User: Which surface does this nanobody cover on its target, a polymerase nucleotidyl transferase domain-containing protein from Thermus?

Target: MTREEALAKLTSPEVRSLMERHQVRRLHLVGSHARGEAGEGSDLDLLVEFFPMSPEQHAAAYLGLLLDLEAILGCPVDLLEAGAVVNPFLQESLLRDRQEVYAA

Starting nanobody: EVQLVESGGGLVEAGGSLRLSCVASGLTSSILIMAWFRQVPGQEREFVSHIITRGGKTYYADSVKGRFTISRDNAKNAMYLQMNELKPDDTAVYYCAASDYIGISGGLGDPYQFWGQGTQVTVSS

In silico complex, binder last:
């Protein structure tokens, strides 16, 4: 999947509905797809921020969003959360390359 | 099938520390969330902490925030709970739990399908 194909799918009304259903505040495309460097078989890397919620709500939202996104996109998704990444090299890379695809 | 085994429980004085371990075996590649729960006999299980296997995002119950730290080692399929500044109220059986893709239904059901046998933590005054 190209960067342009990923962006088109991620900004679709169907994905927007998922963001609202799972209480997503922001979603960014990151990694090789965001850089236009994705090879065949690359996972789609996403960086998500949820609205504040209880831990129980968070578990359901994370799992549900991942499953629903993979179903709509038809490819494996690597769903990372903002603020969880403590590796400074990975954090710097994610911030540099990120492309916003949804904001509530 | 995933199997979870806890260890590291014991008796400790108030103010002390313990480190719990949970090792997962079996079909572990699909695990998305690992969690700690605790239970006092006759009461419902209480959420303690969970960690998302991808990226390591952590969440804590208010009662343990700042005192407990959850972590994991992906290579060993292991999760840990470092418990500091223990209080008598932390006395419970601690359970490891995990969730995978198979347990996800469209907004229904308990997200945790796999549970360990539990390890006793007793904090004396």
């Amino acid at each position: 999947m190209t960067r342009e194909e990923a962006l088109a799918k991620l900004t679709s009304p169907e994905v927007r509905s998922l963001m609202e259903r799972h209480q997503v505040r922001r979603l960014h495309l990151v990694g090789s797809h965001a850089r236009g460097e994705a090879g065949e078989g690359s996972d789609l890397d996403l960086l998500v921020e949820f609205f504040p919620m209880s831990p129980e709500q968070h578990a359901a939202a994370y799992l549900g969003l991942l499953l629903d996104l993979e179903a709509i996109l038809g490819c494996p998704v690597d769903l990372l959360e903002a603020g969880a990444v403590v590796n400074p090299f990975l954090q710097e890379s994610l911030l540099r390359d990120r492309q916003e695809v949804y904001a509530a | 099938e995933v199997q979870l085994v806890e260890s590291g429980g014991g008796l400790v004085e108030a103010g002390g520390s313990l480190r719990l371990s949970c090792v997962a075996s079996g079909l572990t590649s699909s695990i998305l969330i690992m969690a700690w729960f605790r239970q006092v006999p006759g009461q419902e299980r209480e959420f303690v902490s969970h960690i998302i296997t991808r990226g390591g995002k952590t969440y804590y119950a208010d009662s343990v925030k700042g005192r407990f730290t959850i972590s994991r080692d992906n290579a060993k399929n292991a999760m840990y709970l470092q418990m500091n500044e223990l209080k008598p109220d932390d006395t419970a059986v601690y359970y490891c739990a995990a969730s995978d893709y198979i347990g996800i239904s469209g907004g229904l059901g308990d997200p945790y399908q796999f549970w360990g046998q539990g390890t006793q933590v007793t904090v004396s005054s």

Model: It covers a largely nonpolar helical face, from target Pro55 to Leu67, and the neighboring strand and loop around Glu81 and Ala84. Binder Leu32, Ile33, Tyr101 and Ile104 rest on the patch formed by target Ala59, Leu63, Leu66 and Leu67. CDR2 spans the helix and strand, with binder His50 and Tyr59 hydrogen bonding to target His58. Numbering is sequential along each chain, without an antibody scheme.

All structures and binding effects here are computed, not measured, and reflect how a structure prediction model judges the interface.

User: What does Tyr112→Arg do in the binder's CDR3?

Model: It is predicted to be very harmful. Tyr112 only grazes target Ala59, yet with arginine the model finds no reliable binding pose. So small a contact hardly explains the loss; the ring may instead support the CDR3 loop.

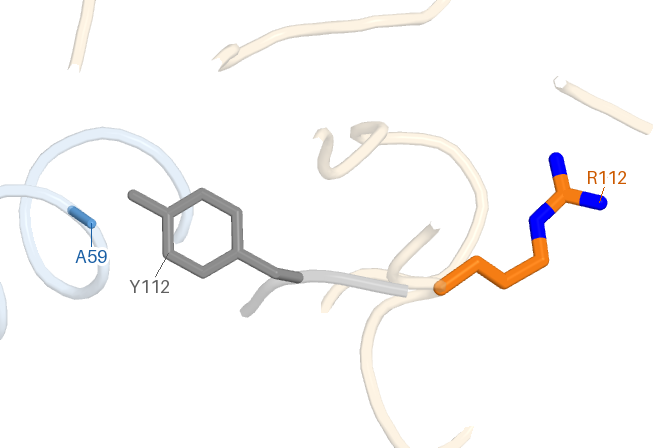
Tyr112→Arg overlaid on the parent pose near target Ala59, with the old side chain gray, the new one orange and target residues blue. Throughout, dashed lines are the polar contacts of just the one model drawn; some don't hold up in repeat predictions, and the text doesn't count them.

User: And Tyr112→Leu?

Model: This too is a large predicted loss, with no dependable pose. Leucine is uncharged, so arginine's charge cannot be the whole story. The position seems to need something tyrosine supplies, perhaps its flat aromatic shape.

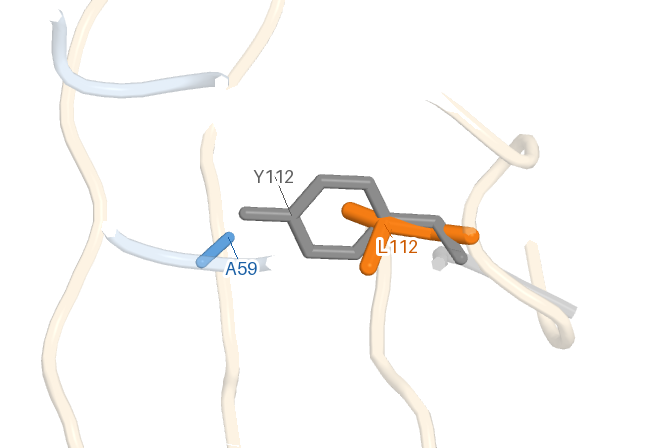
Tyr112→Leu overlaid on the parent pose near target Ala59.

User: How does Ile52→Lys/Gly55→Asp fare in CDR2?

Model: The calculation strongly disfavors it and cannot place the binder with confidence. Ile52 lies against the rings of target His58 and Tyr62, while Gly55 brushes target Leu80 and Ala84. Lysine could bury a charge and aspartate could crowd the loop, but their effects cannot be separated.

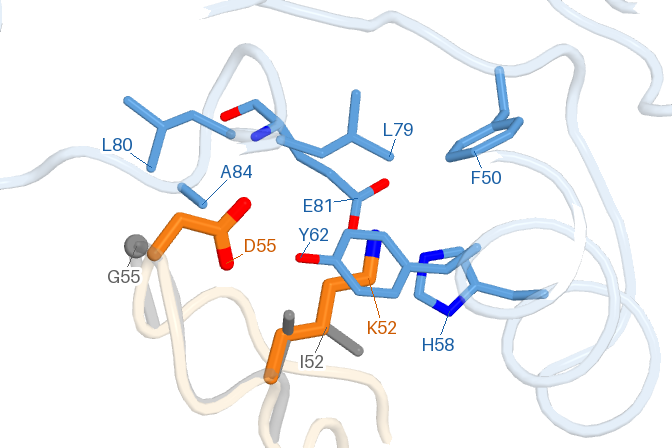
Ile52→Lys/Gly55→Asp overlaid on the parent pose among target His58, Tyr62, Leu80, Glu81 and Ala84.

User: What about Gly55→Val alone?

Model: Predicted affinity is far lower, and no convincing complex emerges. Glycine needs little room beside target Leu80 and can adopt backbone angles that branched valine resists. Either property could matter in this loop.

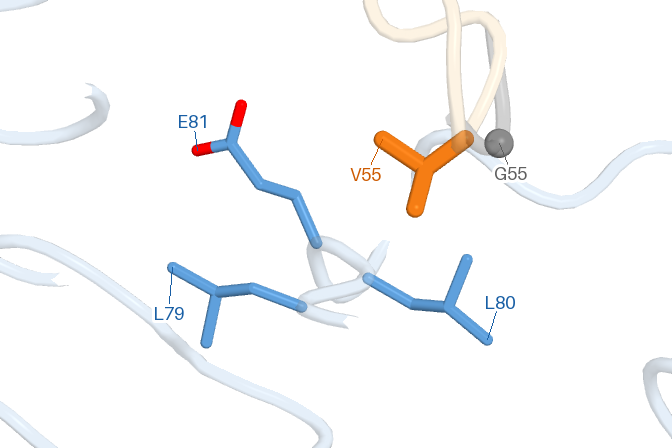
Gly55→Val overlaid on the parent pose beside target Leu79, Leu80 and Glu81.

User: What happens with Tyr101→Leu in CDR3?

Model: It is expected to help. Tyrosine rests on target Leu66, whereas leucine reaches both Leu66 and Leu67, although binder Ile104 loses its own contact with Leu67. A compact aliphatic side chain probably nests better among these leucines. This variant becomes the parent sequence.

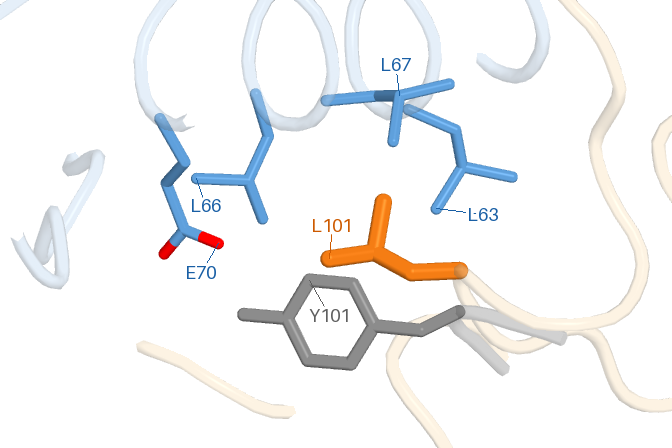
Tyr101→Leu beside target Leu63, Leu66, Leu67 and Glu70.

User: And Gly55→Pro on that parent?

Model: It is expected to hurt badly. Glycine's light touch on target Leu80 and Ala84 gives way to an uncertain pose. Like valine, proline adds bulk and restricts the backbone, which suggests that the loop needs a small, flexible residue here.

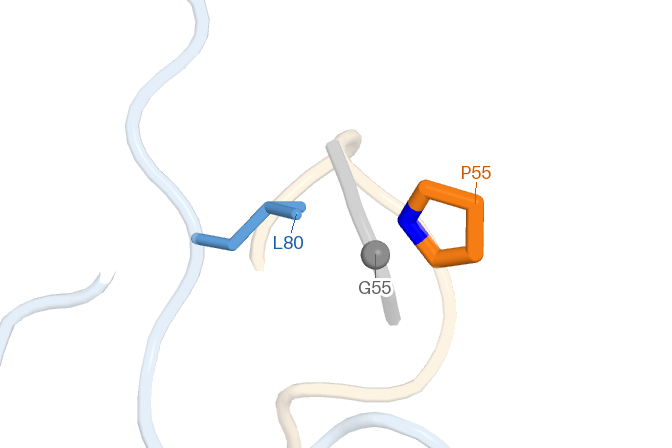
Gly55→Pro overlaid on the parent pose beside target Leu80.

User: What is the call on Leu32→Gln/Ile52→Leu?

Model: The pair is favored by the calculation. In CDR1, Gln32 keeps leucine's contacts with target Leu63 and Leu66. Leu52 still lies against target His58 and Tyr62 and now also reaches Glu81.

Backbone hydrogen bonds appear from binder Arg54 and Lys57 to target Glu81, and from binder Gly55 to target Gly83. Meanwhile, Lys57 leaves target Ala84 and binder Tyr59 loses its bond to target His58. CDR2 may sit better along the strand, though neither substitution can take the credit alone. Both join the parent sequence.

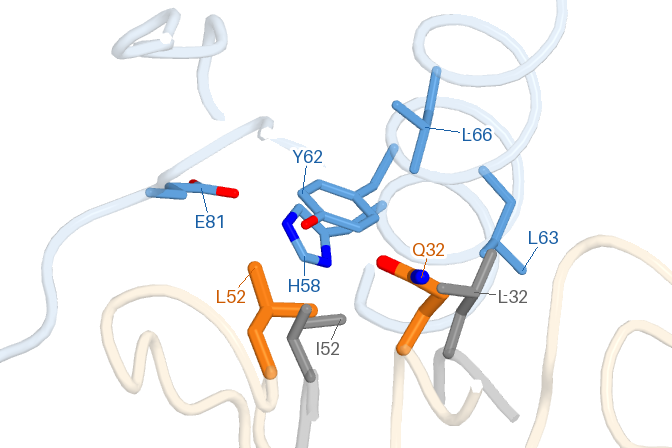
Leu32→Gln/Ile52→Leu with target His58, Tyr62, Leu63, Leu66 and Glu81.

User: How about Gly55→Asn/Leu101→Tyr?

Model: A large loss is predicted, and the model settles on no trustworthy pose. In the parent, Gly55 bonds through its backbone to target Gly83, and Leu101 covers target Leu66 and Leu67. Tyr101 allows a pose in the starting design, so suspicion falls on asparagine, but this variant does not isolate it.

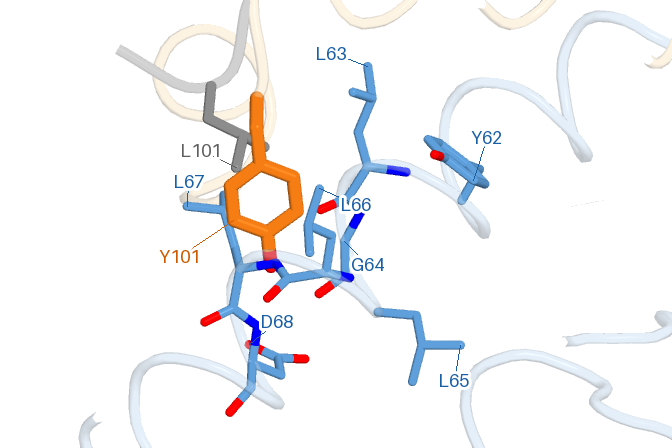
The Leu101→Tyr substitution overlaid on the parent pose beside the target helix from Tyr62 to Asp68.

User: What does His50→Asp do?

Model: It is predicted to be severely harmful. His50 sits against target Pro55, His58 and Ala59 and hydrogen bonds to His58; with aspartate, the binder has no reliable placement. The shorter side chain probably cannot fill that space, and it brings a charge into sheltered surroundings.

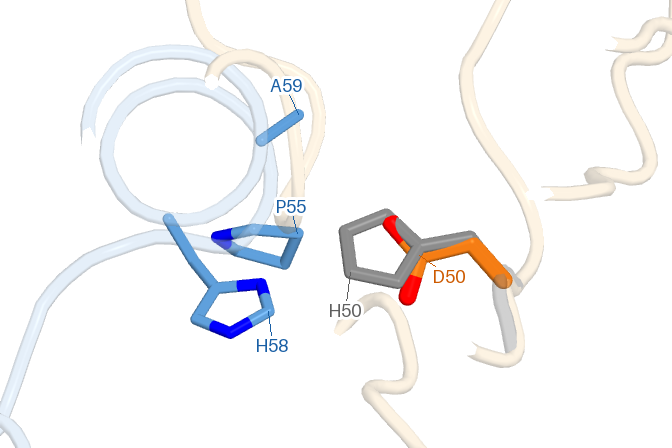
His50→Asp overlaid on the parent pose near target Pro55, His58 and Ala59.

User: And Arg54→Leu?

Model: Predicted affinity is higher. Arg54 forms a salt bridge with target Asp78 and a backbone bond with Glu81. Leucine gives these up and lies along target Asp78, Leu79 and Leu80. Binder Gly55 and Lys57 also lose their backbone bonds, and Lys57 trades target Ala82 for Ala84, while binder Tyr59 regains its bond to target His58.

Covering the strand's nonpolar surface seems to be worth more than the salt bridge, which would compete with water. Leu54 is carried into the parent sequence.

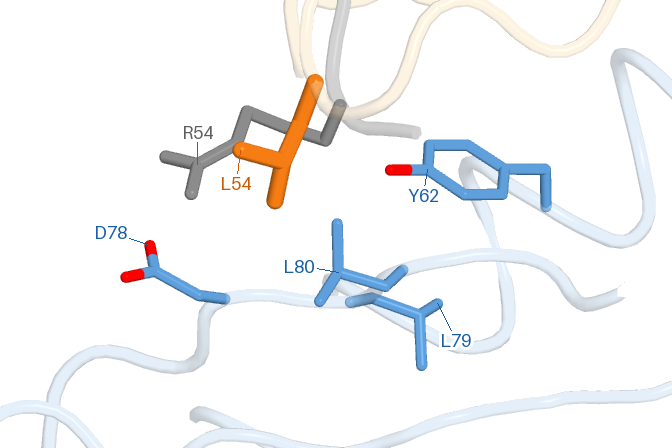
Arg54→Leu beside target Tyr62, Asp78, Leu79 and Leu80.

User: What comes of Ser99→Val in CDR3?

Model: It is disfavored by the calculation. Serine just skims target Leu63, while valine presses against it. Binder Pro111 also reaches Leu63, and binder Leu108 meets target Ala60. However, binder Ile33 loses target Tyr62, and binder His50 no longer nestles against target His58. The added bulk may tilt the binder away from more valuable contacts.

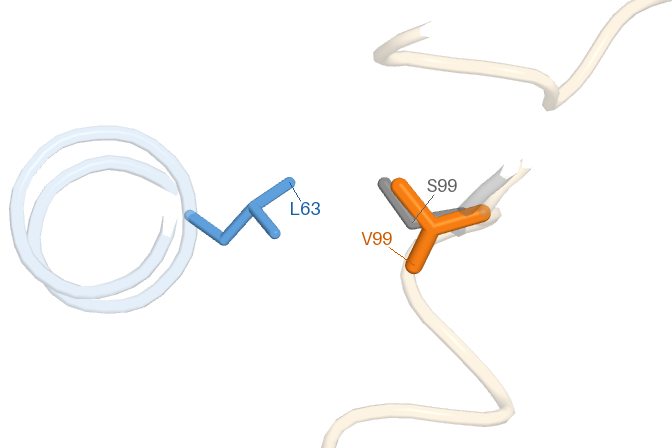
Ser99→Val beside target Leu63.

User: What about Leu52→Phe/Ser105→Gly?

Model: Together they are expected to hurt a great deal. Phe52 keeps target His58 and Tyr62 but exchanges Glu81 for Leu63, and Gly105 retains only a trace of serine's contact with target Leu67. Binder Leu54 gains a backbone hydrogen bond to target Tyr62 but loses Leu79. Binder Gln32 also loses target Leu66, and binder Ile33 loses Tyr62. The larger ring may displace its neighbors, or glycine may loosen CDR3.

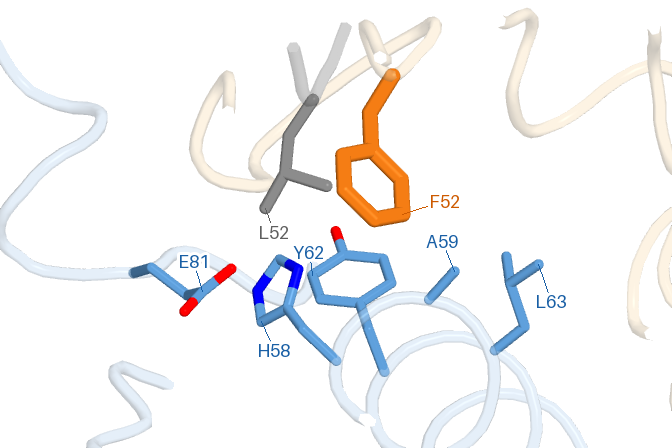
The Leu52→Phe substitution among target His58, Ala59, Tyr62, Leu63 and Glu81.

User: And Ile33→Val in CDR1?

Model: The predicted loss is large. Ile33 fits against target Ala59, Tyr62 and Leu63, and with valine no credible pose remains. Valine has similar chemistry but is one carbon shorter, so this central position probably depends on a close fit.

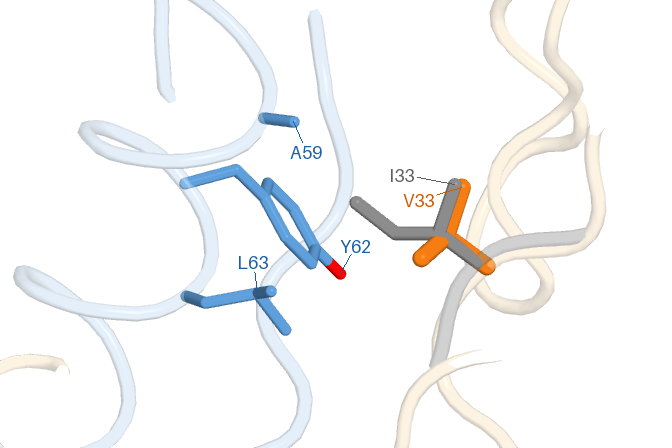
Ile33→Val overlaid on the parent pose near target Ala59, Tyr62 and Leu63.

User: How does Gln32→Val/Leu54→Trp fare?

Model: Predicted affinity is much lower. Val32 keeps glutamine's contacts with target Leu63 and Leu66. Trp54 only skirts target Tyr62, Leu66 and the Asp78 to Leu80 stretch where leucine sits snugly, and binder Leu52 loses target Glu81. Tryptophan looks too bulky to settle there, although valine may share the blame.

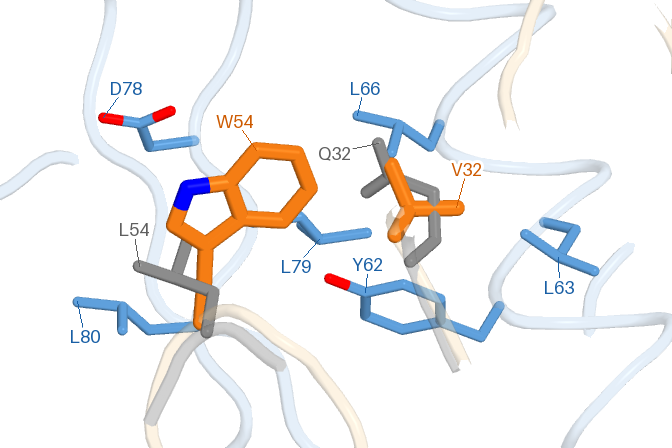
Gln32→Val/Leu54→Trp with target Tyr62, Leu63, Leu66, Asp78, Leu79 and Leu80.

User: What does Ser99→Asp do?

Model: The calculation strongly disfavors it, leaving the pose unresolved. Aspartate would put a charge where serine lightly meets the nonpolar target Leu63. Since valine is also disfavored, the position seems to suit a small, neutral side chain.

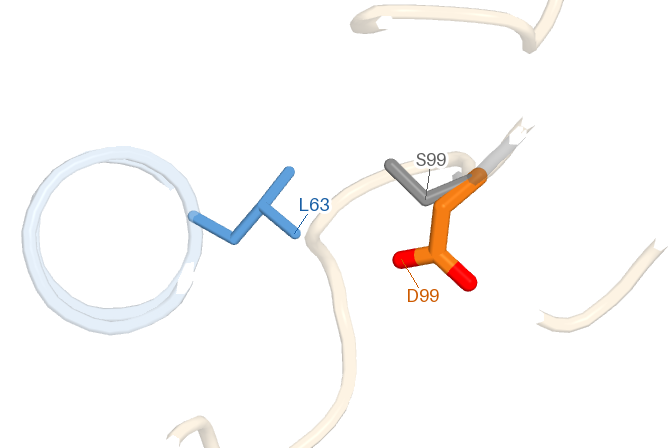
Ser99→Asp overlaid on the parent pose beside target Leu63.

User: And Gly56→His in CDR2?

Model: It is predicted to be harmful. Gly56 has a marginal contact with target Ala84, and histidine makes no consistent contact at all. The contacts explain little, though the loop may prefer glycine's flexibility.

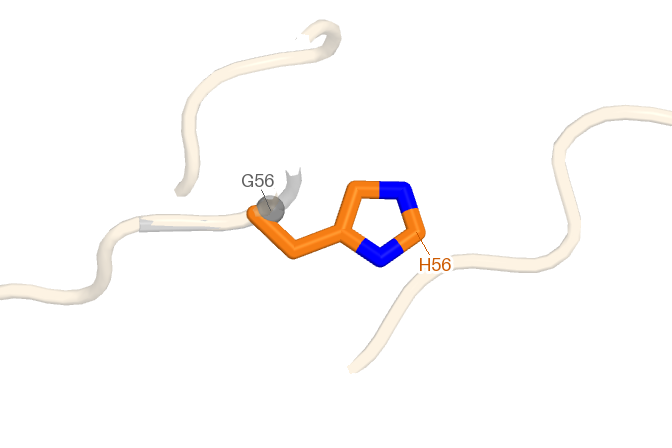
Gly56→His, with no target residue close enough to be drawn.

User: Which design comes out best, and what does this target want from a binder?

Model: The best carries Leu32→Gln/Ile52→Leu/Arg54→Leu/Tyr101→Leu, with a confidently modelled interface and a large predicted gain over the start.

Final nanobody: EVQLVESGGGLVEAGGSLRLSCVASGLTSSIQIMAWFRQVPGQEREFVSHILTLGGKTYYADSVKGRFTISRDNAKNAMYLQMNELKPDDTAVYYCAASDLIGISGGLGDPYQFWGQGTQVTVSS

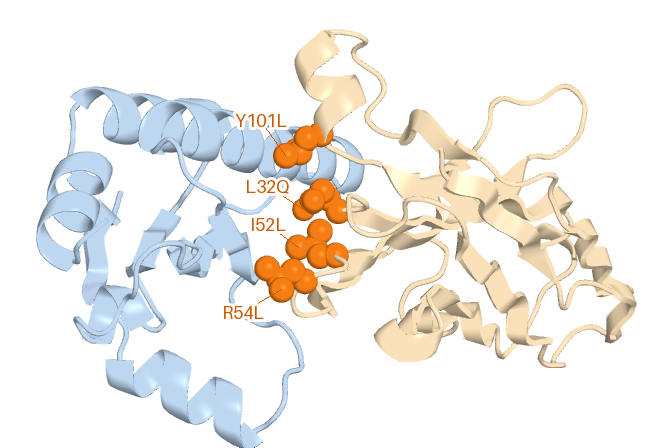
The whole final complex, with the target pale blue, the binder pale orange and side chains that differ from the start as orange spheres.

The predictions favor closely fitted, medium-sized aliphatic side chains. On the binder, that means Ile33 against target Ala59, Tyr62 and Leu63; Leu101 over target Leu63, Leu66 and Leu67; and Leu54 along the target strand from Asp78 to Leu80. Leu52, between target His58, Tyr62 and Glu81, fits this pattern, though it is favored only together with Gln32.

Binder His50 and Tyr59 supply rings that hydrogen bond to target His58, with Tyr59 also bonding to Glu81. Binder Phe47, Lys57, Ile104 and Ser105 complete the modelled interface, but their individual worth is untested.

The calculation also favors keeping binder Gly55, Gly56, Ser99 and Tyr112, despite their sparse contacts. It argues against aspartate at binder positions 50 and 99, against shortening Ile33 and, less certainly because those substitutions come in pairs, against large aromatic rings at 52 and 54.